Client: My target is an archaeal SprT-like domain-containing protein: MVSTIDYDKYLAKKAASLIRENFQERGVTNLLVVKWGGKWARKLGHIKPLKNNKNSDVEFGSIIEINSLLKDIEVPEYVLDYVLMHELTHYFQGFGSNHERKAKHPHRGGLVDKEIERLGWAEIMKNSEKWLKQNWPKILEKNGKSIYVKPRKFKRKKIKLIKLFDWF

My starting nanobody is: QVQLVESGGGLVQPGRSLRLSCAASGYTVGFNSQAWYRQAPGKQRELVASIDLYGSTDYADSVKGRFTISRDNGKNTVYLQMNSLKPEDTAVYYCNVPRRDYWGQGTQVTVSS

The two are predicted to dock like this:
């Protein structure tokens, strides 16, 4: 018997629900594809244009790719929801999409985090970051990967855990 | 290894109640959406109820107001409380984890006078 689980279809449905619930008055204005991406040690997701945009920033489509390690059943579903919300927030702030760009750089000034907090997701974000800090190394080990910062021979201040992960 | 074991089915008269249980192992119930499906003889499997990790529930129109999905995270168990049972509710009931398409073996519910 062949399993027919369509993991991209599940992810796209979840993204559509999140858009409906949190971004109601903003339209999806190009072809938006949401799918599973690679197994990345330091990145949870990203958004990029689907193809070369020959017009001034009007893009045929956008693609959100989510780290496929987040399929692991031990990863709480709220972590997946948070990662999707983060990429959708980028989309509606004009990063990798045809929406008006709200800033020169996508992560400058905490614009994504502030928007996630404004949308009422502050506690889910906090819980997701806590879970990832505590458990992501275990997920990586299950998949033959690791994440760590080697000590330098000169003593340095400890790198904050948030800066050890390029979550997005 | 993920296991889902349904129990609580049986033969009951119309108007009576049953409570189905789904004991889960190999994953955490509280971190995942859960669902109950049913399949009557000769019919396709249909969604009965779902609960997300935030406590939001959804129900098939045919069971709204009569059935309640819930979970006990301490027991790693999902429940389906079925009240005011009708002959149309006769089916095998399955516990499901939609995210990874995990299924139990099913438990038979027969509503007959």
């Amino acid at each position: 018997m062949v399993s027919t689980i369509d993991y991209d279809k599940y992810l796209a449905k979840k993204a559509a629900s999140l858009i409906r619930e949190n971004f109601q008055e903003r339209g999806v204005t190009n072809l938006l594809v949401v799918k599973w991406g690679g197994k990345w040690a330091r990145k949870l997701g990203h958004i990029k244009p689907l193809k070369n945009n020959k017009n001034s920033d009007v893009e045929f489509g956008s693609i959100i790719e989510i780290n496929s390690l987040l399929k692991d059943i031990e990863v709480p579903e709220y972590v997946l929801d948070y990662v999707l919300m983060h990429e959708l927030t980028h989309y509606f702030q004009g990063f990798g999409s045809n929406h008006e760009r709200k800033a020169k750089h996508p992560h400058r000034g905490g614009l994504v985090d502030k928007e996630i907090e404004r949308l009422g997701w502050a506690e889910i974000m906090k819980n997701s970051e806590k879970w990832l800090k505590q458990n992501w190394p275990k997920i990586l080990e299950k998949n033959g990967k690791s994440i760590y910062v080697k000590p330098r021979k000169f003593k340095r201040k400890k790198i904050k855990l948030i800066k050890l992960f390029d979550w997005f | 290894q993920v296991q889902l074991v349904e129990s609580g089915g049986g033969l009951v008269q119309p108007g009576r109640s049953l409570r189905l249980s789904c004991a889960a192992s190999g994953y955490t119930v509280g971190f995942n959406s859960q669902a109950w499906y049913r399949q009557a003889p000769g019919k396709q499997r249909e969604l009965v109820a779902s609960i997300d990790l935030y406590g939001s529930t959804d129900y098939a129109d045919s069971v709204k107001g009569r059935f309640t999905i819930s979970r006990d995270n301490g027991k790693n168990t999902v429940y389906l409380q079925m009240n005011s049972l009708k002959p149309e509710d006769t089916a095998v009931y399955y516990c499901n984890v939609p995210r990874r398409d995990y299924w139990g073996q099913g438990t038979q519910v027969t509503v007959s006078s």

How does it sit?

Consultant: Every structure and binding effect here comes from computation, not experiment. Numbering runs sequentially along each chain, not by an antibody scheme. The binder's Y27, N32, R100 and Y102 gather around target I73. Its F31, L53 and Y54 cover target Y78, while its S33 and Y54 hydrogen-bond to target E77 and D81, respectively. CDR3 reaches target I5, Y7 and Y10.

Client: Take a first step with two binder mutations, S to H at position 33 and D to V at position 101. Better, worse or equivalent?

Consultant: Far worse, by prediction. In the parent, meaning the best design so far, S33 hydrogen-bonds to target E77 and D101 rests against target I5. The variant has no reliable pose. Histidine may crowd a site suited to serine, but either mutation could be responsible.

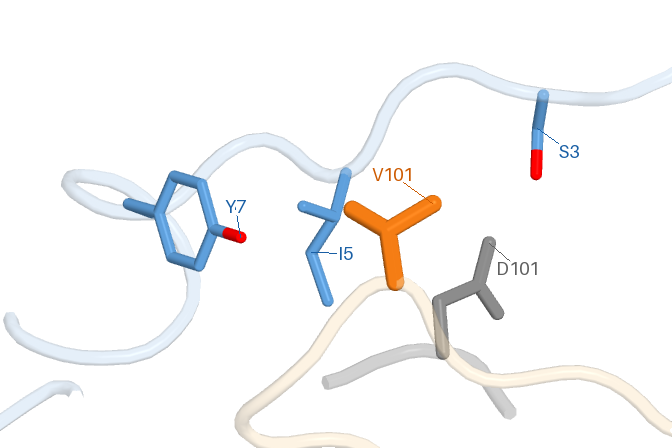
D to V at position 101 near target S3, I5 and Y7, with the old side chain gray, the new one orange and target residues blue. The close-ups each come from a single predicted structure, whose polar contacts are dashed; the description keeps to bonds found in a majority of the models.

Client: Would Y to Q at position 27 with N to S at position 32 improve our hit?

Consultant: No, a large predicted setback. Both original residues lie against target I73, and the variant cannot be placed confidently. Smaller side chains may leave that hydrophobic residue less covered.

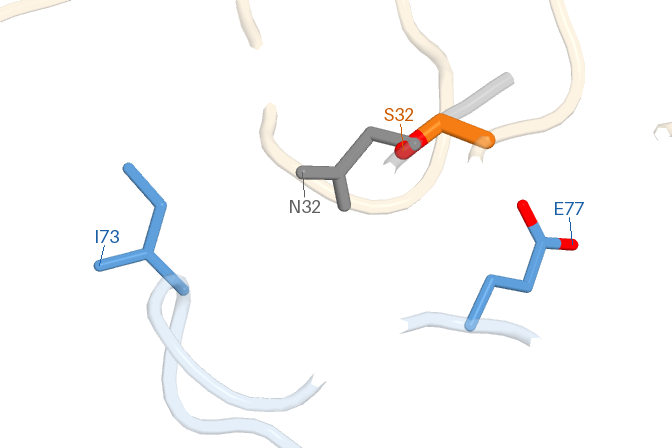
N to S at position 32, with target I73 and E77.

Client: Is N to K at position 32 with R to P at position 99 worth synthesizing?

Consultant: No, it is predicted to bind far worse, and its pose is uncertain. The parent's N32 touches target I73, while R99 lies on target Y10 and hydrogen-bonds to the backbone of L70, D72 and V75. Proline cannot donate those bonds, though lysine may share the blame.

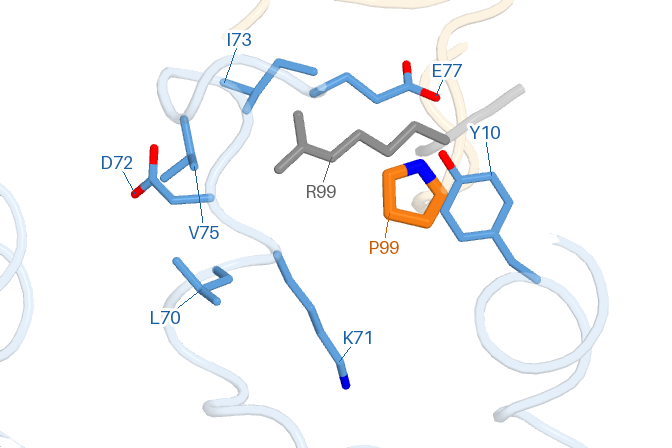
R to P at position 99, with target Y10, L70, D72 and V75.

Client: How do you rate F to M at position 31 with D to Y at position 101?

Consultant: A worse binder, as modelled, with no dependable pose. The mutations replace the ring resting on target P76 and Y78 and the aspartate beside target I5. Flexible methionine may fit less snugly, but the effects cannot be separated.

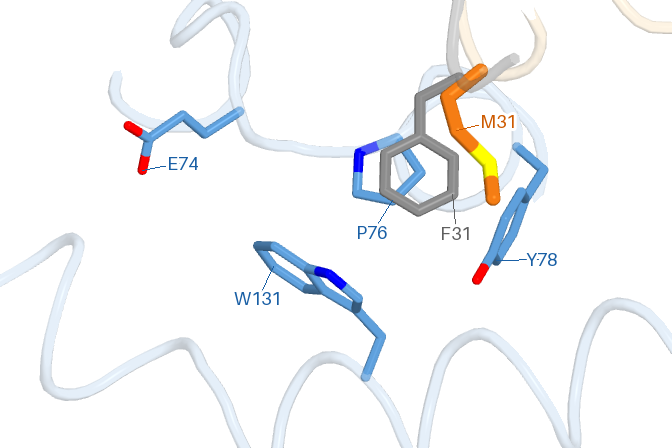
F to M at position 31, with target P76 and Y78.

Client: Would swapping the parent for N to I at position 32 be an improvement?

Consultant: No, a computed setback. N32 contacts target I73, so a hydrophobic replacement sounds sensible, yet no convincing pose emerges. The site may need a polar group or dislike isoleucine's branching.

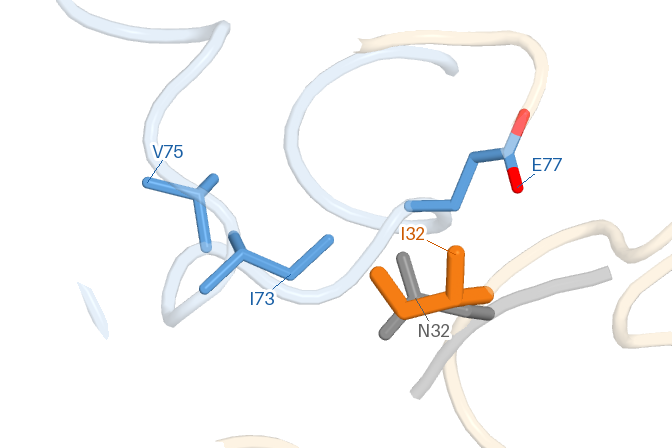
N to I at position 32, with target I73, V75 and E77.

Client: Should I make N to H at position 32 with P to D at position 98 for tighter binding?

Consultant: Yes, it is predicted to bind better. H32 keeps the contact with target I73 and adds a hydrogen bond to its backbone. Where P98 only grazed target Y10, D98 rests on target Y7, though near the like-charged E77. Binder V2 and Y37 gain contacts with target I73 and I5, respectively.

There are costs: binder Y54 leaves target Y78, and binder R99 loses its bonds to target L70 and D72 and nears the positive K13. The new contacts apparently outweigh these, though neither mutation can be credited alone. This becomes the parent.

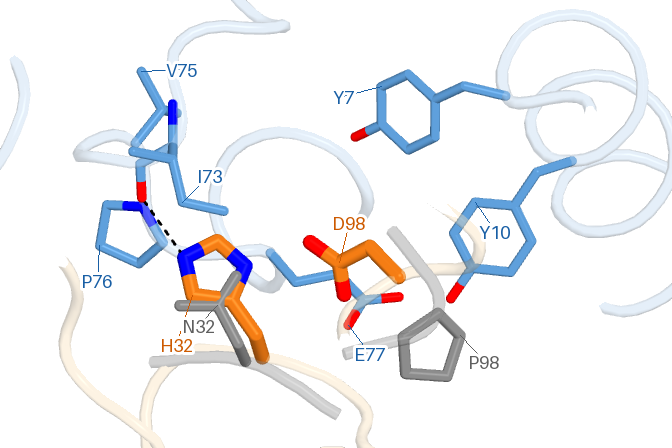
N to H at position 32 and P to D at position 98, with target Y7, Y10, I73 and E77.

Client: Evaluate R to A at position 100: better, worse or equivalent?

Consultant: Far worse, by prediction. R100 lies against target Y7 and I73 and hydrogen-bonds to Y7 and the K71 backbone. Alanine merely brushes I73. The pose shifts, and binder D98 leaves target Y7. New contacts from binder H32 and R99 do not compensate, suggesting that arginine's reach and polar tip anchor the loop.

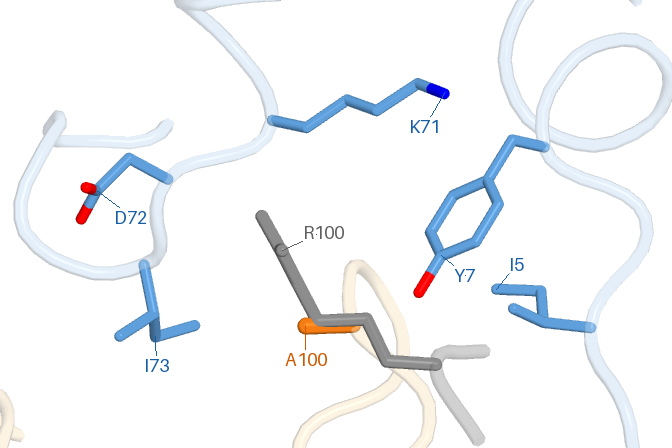
R to A at position 100, with target Y7, K71 and I73.

Client: Would F to I at position 31 improve on the parent?

Consultant: No, a predicted setback. Isoleucine keeps the contact with target P76 and the backbone bond to E77 but no longer reaches Y78. Binder D98 also loses target Y7. The longer, flat ring seems necessary to span both P76 and Y78.

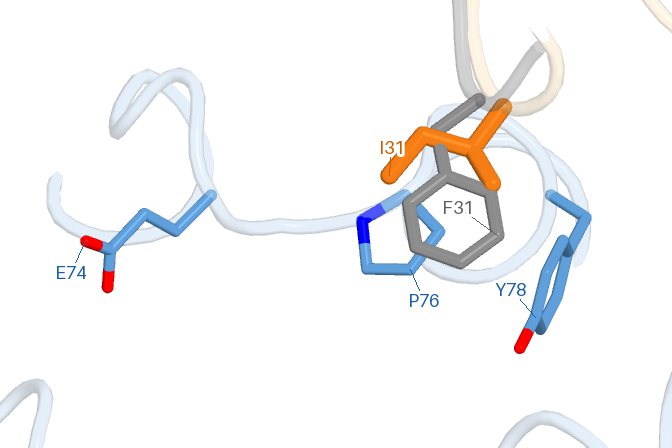
F to I at position 31, with target P76 and Y78.

Client: Is F to I at position 31 worth making together with D to F at position 101?

Consultant: No, it is expected to bind far worse, and no trustworthy pose remains. Isoleucine alone already gives up target Y78. The extra damage points to position 101, although D101 only skims target I5.

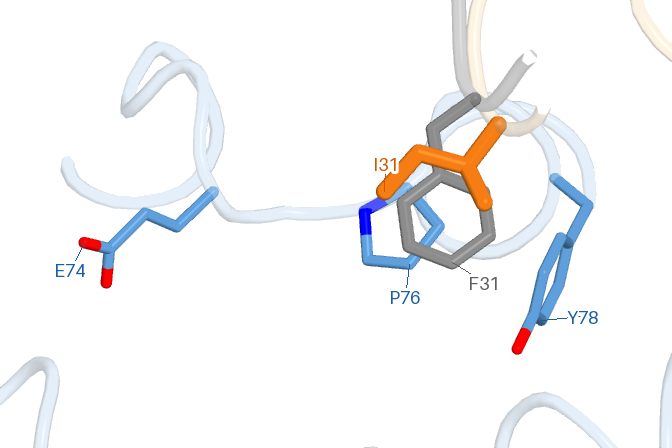
F to I at position 31, with target P76 and Y78.

Client: What is the verdict on H to R at position 32 with R to L at position 99?

Consultant: Far worse in the prediction, with an unresolved pose. The parent's H32 bonds to the target's I73 backbone, and R99 lies on target Y10 near K13. Leucine removes that charge repulsion, but it may cover Y10 poorly, or arginine may be too long at 32.

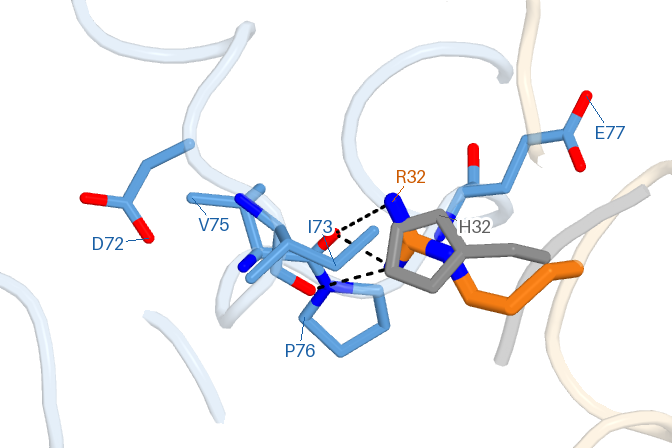
H to R at position 32, with target I73, V75 and E77.

Client: Would H to F at position 32 advance our hit?

Consultant: No, a large computed setback, without a credible pose. Phenylalanine offers a ring but lacks histidine's nitrogens for bonding to the target's I73 backbone. Together with the isoleucine result, this suggests the site wants polarity as well as packing.

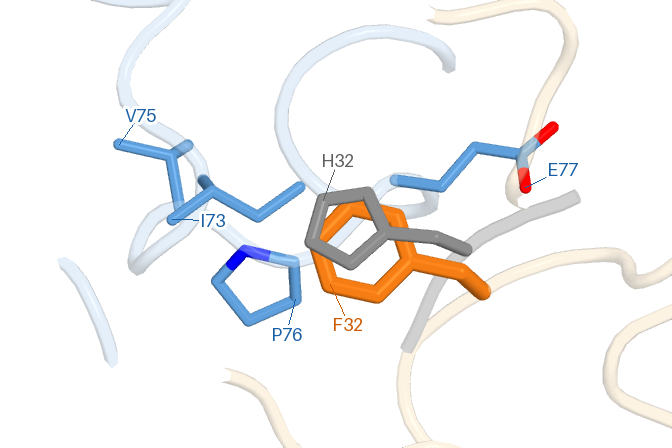
H to F at position 32, with target I73, V75 and E77.

Client: Is R to Y at position 99 worth synthesizing?

Consultant: Yes, tighter binding is predicted. Tyrosine keeps the contact with target Y10, adds one with I5, and forms a backbone-to-backbone hydrogen bond with Y7. The positive charge near target K13 also disappears. A neutral aromatic ring plausibly suits this hydrophobic patch better. This is the new parent.

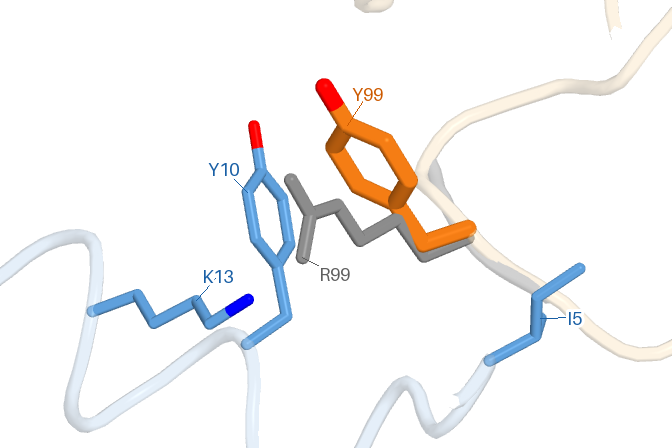
R to Y at position 99, with target I5, Y10 and K13.

Client: Is D to F at position 101, alone, better, worse or equivalent?

Consultant: Far worse, as modelled, and the pose becomes unreliable. D101 has no consistent target contact in this parent, so contacts do not explain the loss. Aspartate might support the shape of CDR3.

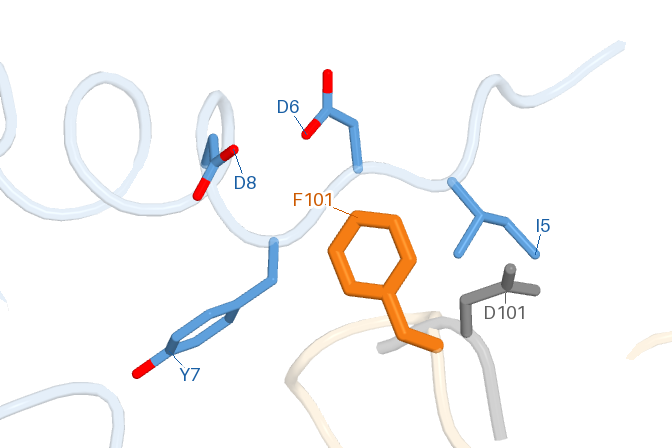
D to F at position 101, laid onto the parent's pose, with target I5, D6, Y7 and D8.

Client: Would F to I at position 31 with D to F at position 101 improve this newer parent?

Consultant: No, again a large predicted setback with no settled pose. F31 still bridges target P76 and Y78, and D101 has no lasting contact. Binder Y99 does not rescue two mutations that each do harm alone.

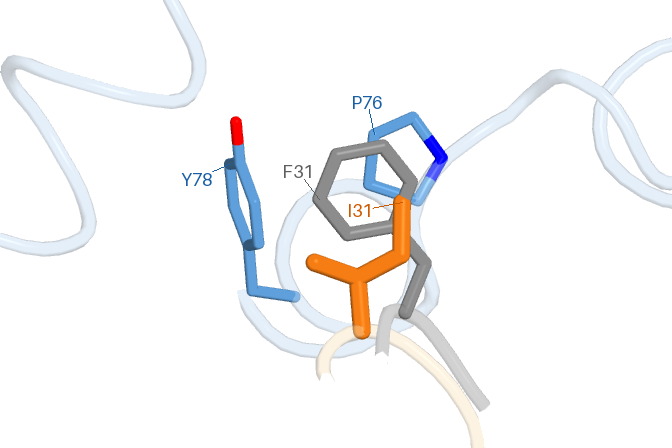
F to I at position 31, with target P76 and Y78.

Client: Does L to A at position 53 merit synthesis?

Consultant: No, it is predicted to bind worse. Leucine lies against target E77 and Y78. Alanine keeps E77 and gains a backbone hydrogen bond to it, but loses Y78, and binder Y99 loses its bond to target Y7. Covering Y78 seems to matter more than the added bond.

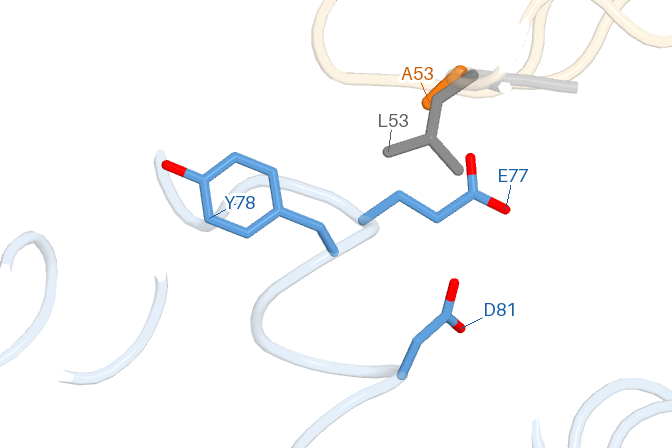
L to A at position 53, with target E77, Y78 and D81.

Client: How does F to I at position 31 with R to A at position 100 compare?

Consultant: Far worse, by prediction, with no secure pose. It removes both the ring on target P76 and Y78 and the arginine gripping Y7, K71 and I73, consistent with each mutation's earlier cost.

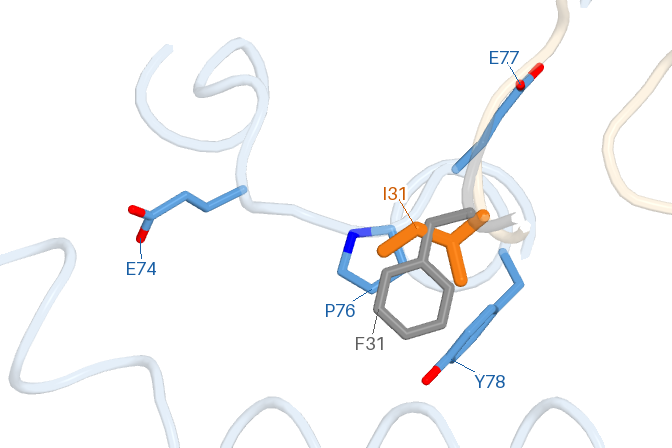
F to I at position 31, laid onto the parent's pose, with target P76, E77 and Y78.

Client: Which design is best overall?

Consultant: The one carrying N to H at position 32, P to D at position 98 and R to Y at position 99. It has a confident modelled interface and is predicted to bind far better than the start: QVQLVESGGGLVQPGRSLRLSCAASGYTVGFHSQAWYRQAPGKQRELVASIDLYGSTDYADSVKGRFTISRDNGKNTVYLQMNSLKPEDTAVYYCNVDYRDYWGQGTQVTVSS

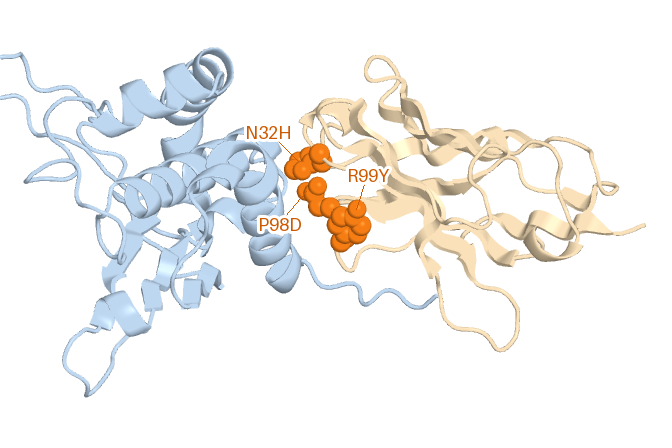
The final complex, target pale blue and binder pale orange, with side chains that differ from the start as orange spheres.

Client: So what does this target want from a binder?

Consultant: The predictions favor enclosing target I73, with a polar histidine at binder position 32 that also bonds to its backbone. They favor phenylalanine at 31 and leucine at 53 over target Y78, tyrosine at 99 on target I5 and Y10, and arginine at 100 linking target Y7, K71 and I73.

Binder Y27 on target I73, S33 bonded to target Y10 and E77, Y54 bonded to target D81, and D98 on target Y7 complete the main interface, though none is tested alone.

The predictions argue against shortening the side chains at 31, 53 or 100, putting a purely hydrophobic residue at 32, or replacing D101 with phenylalanine, even though that aspartate makes no steady contact with the target.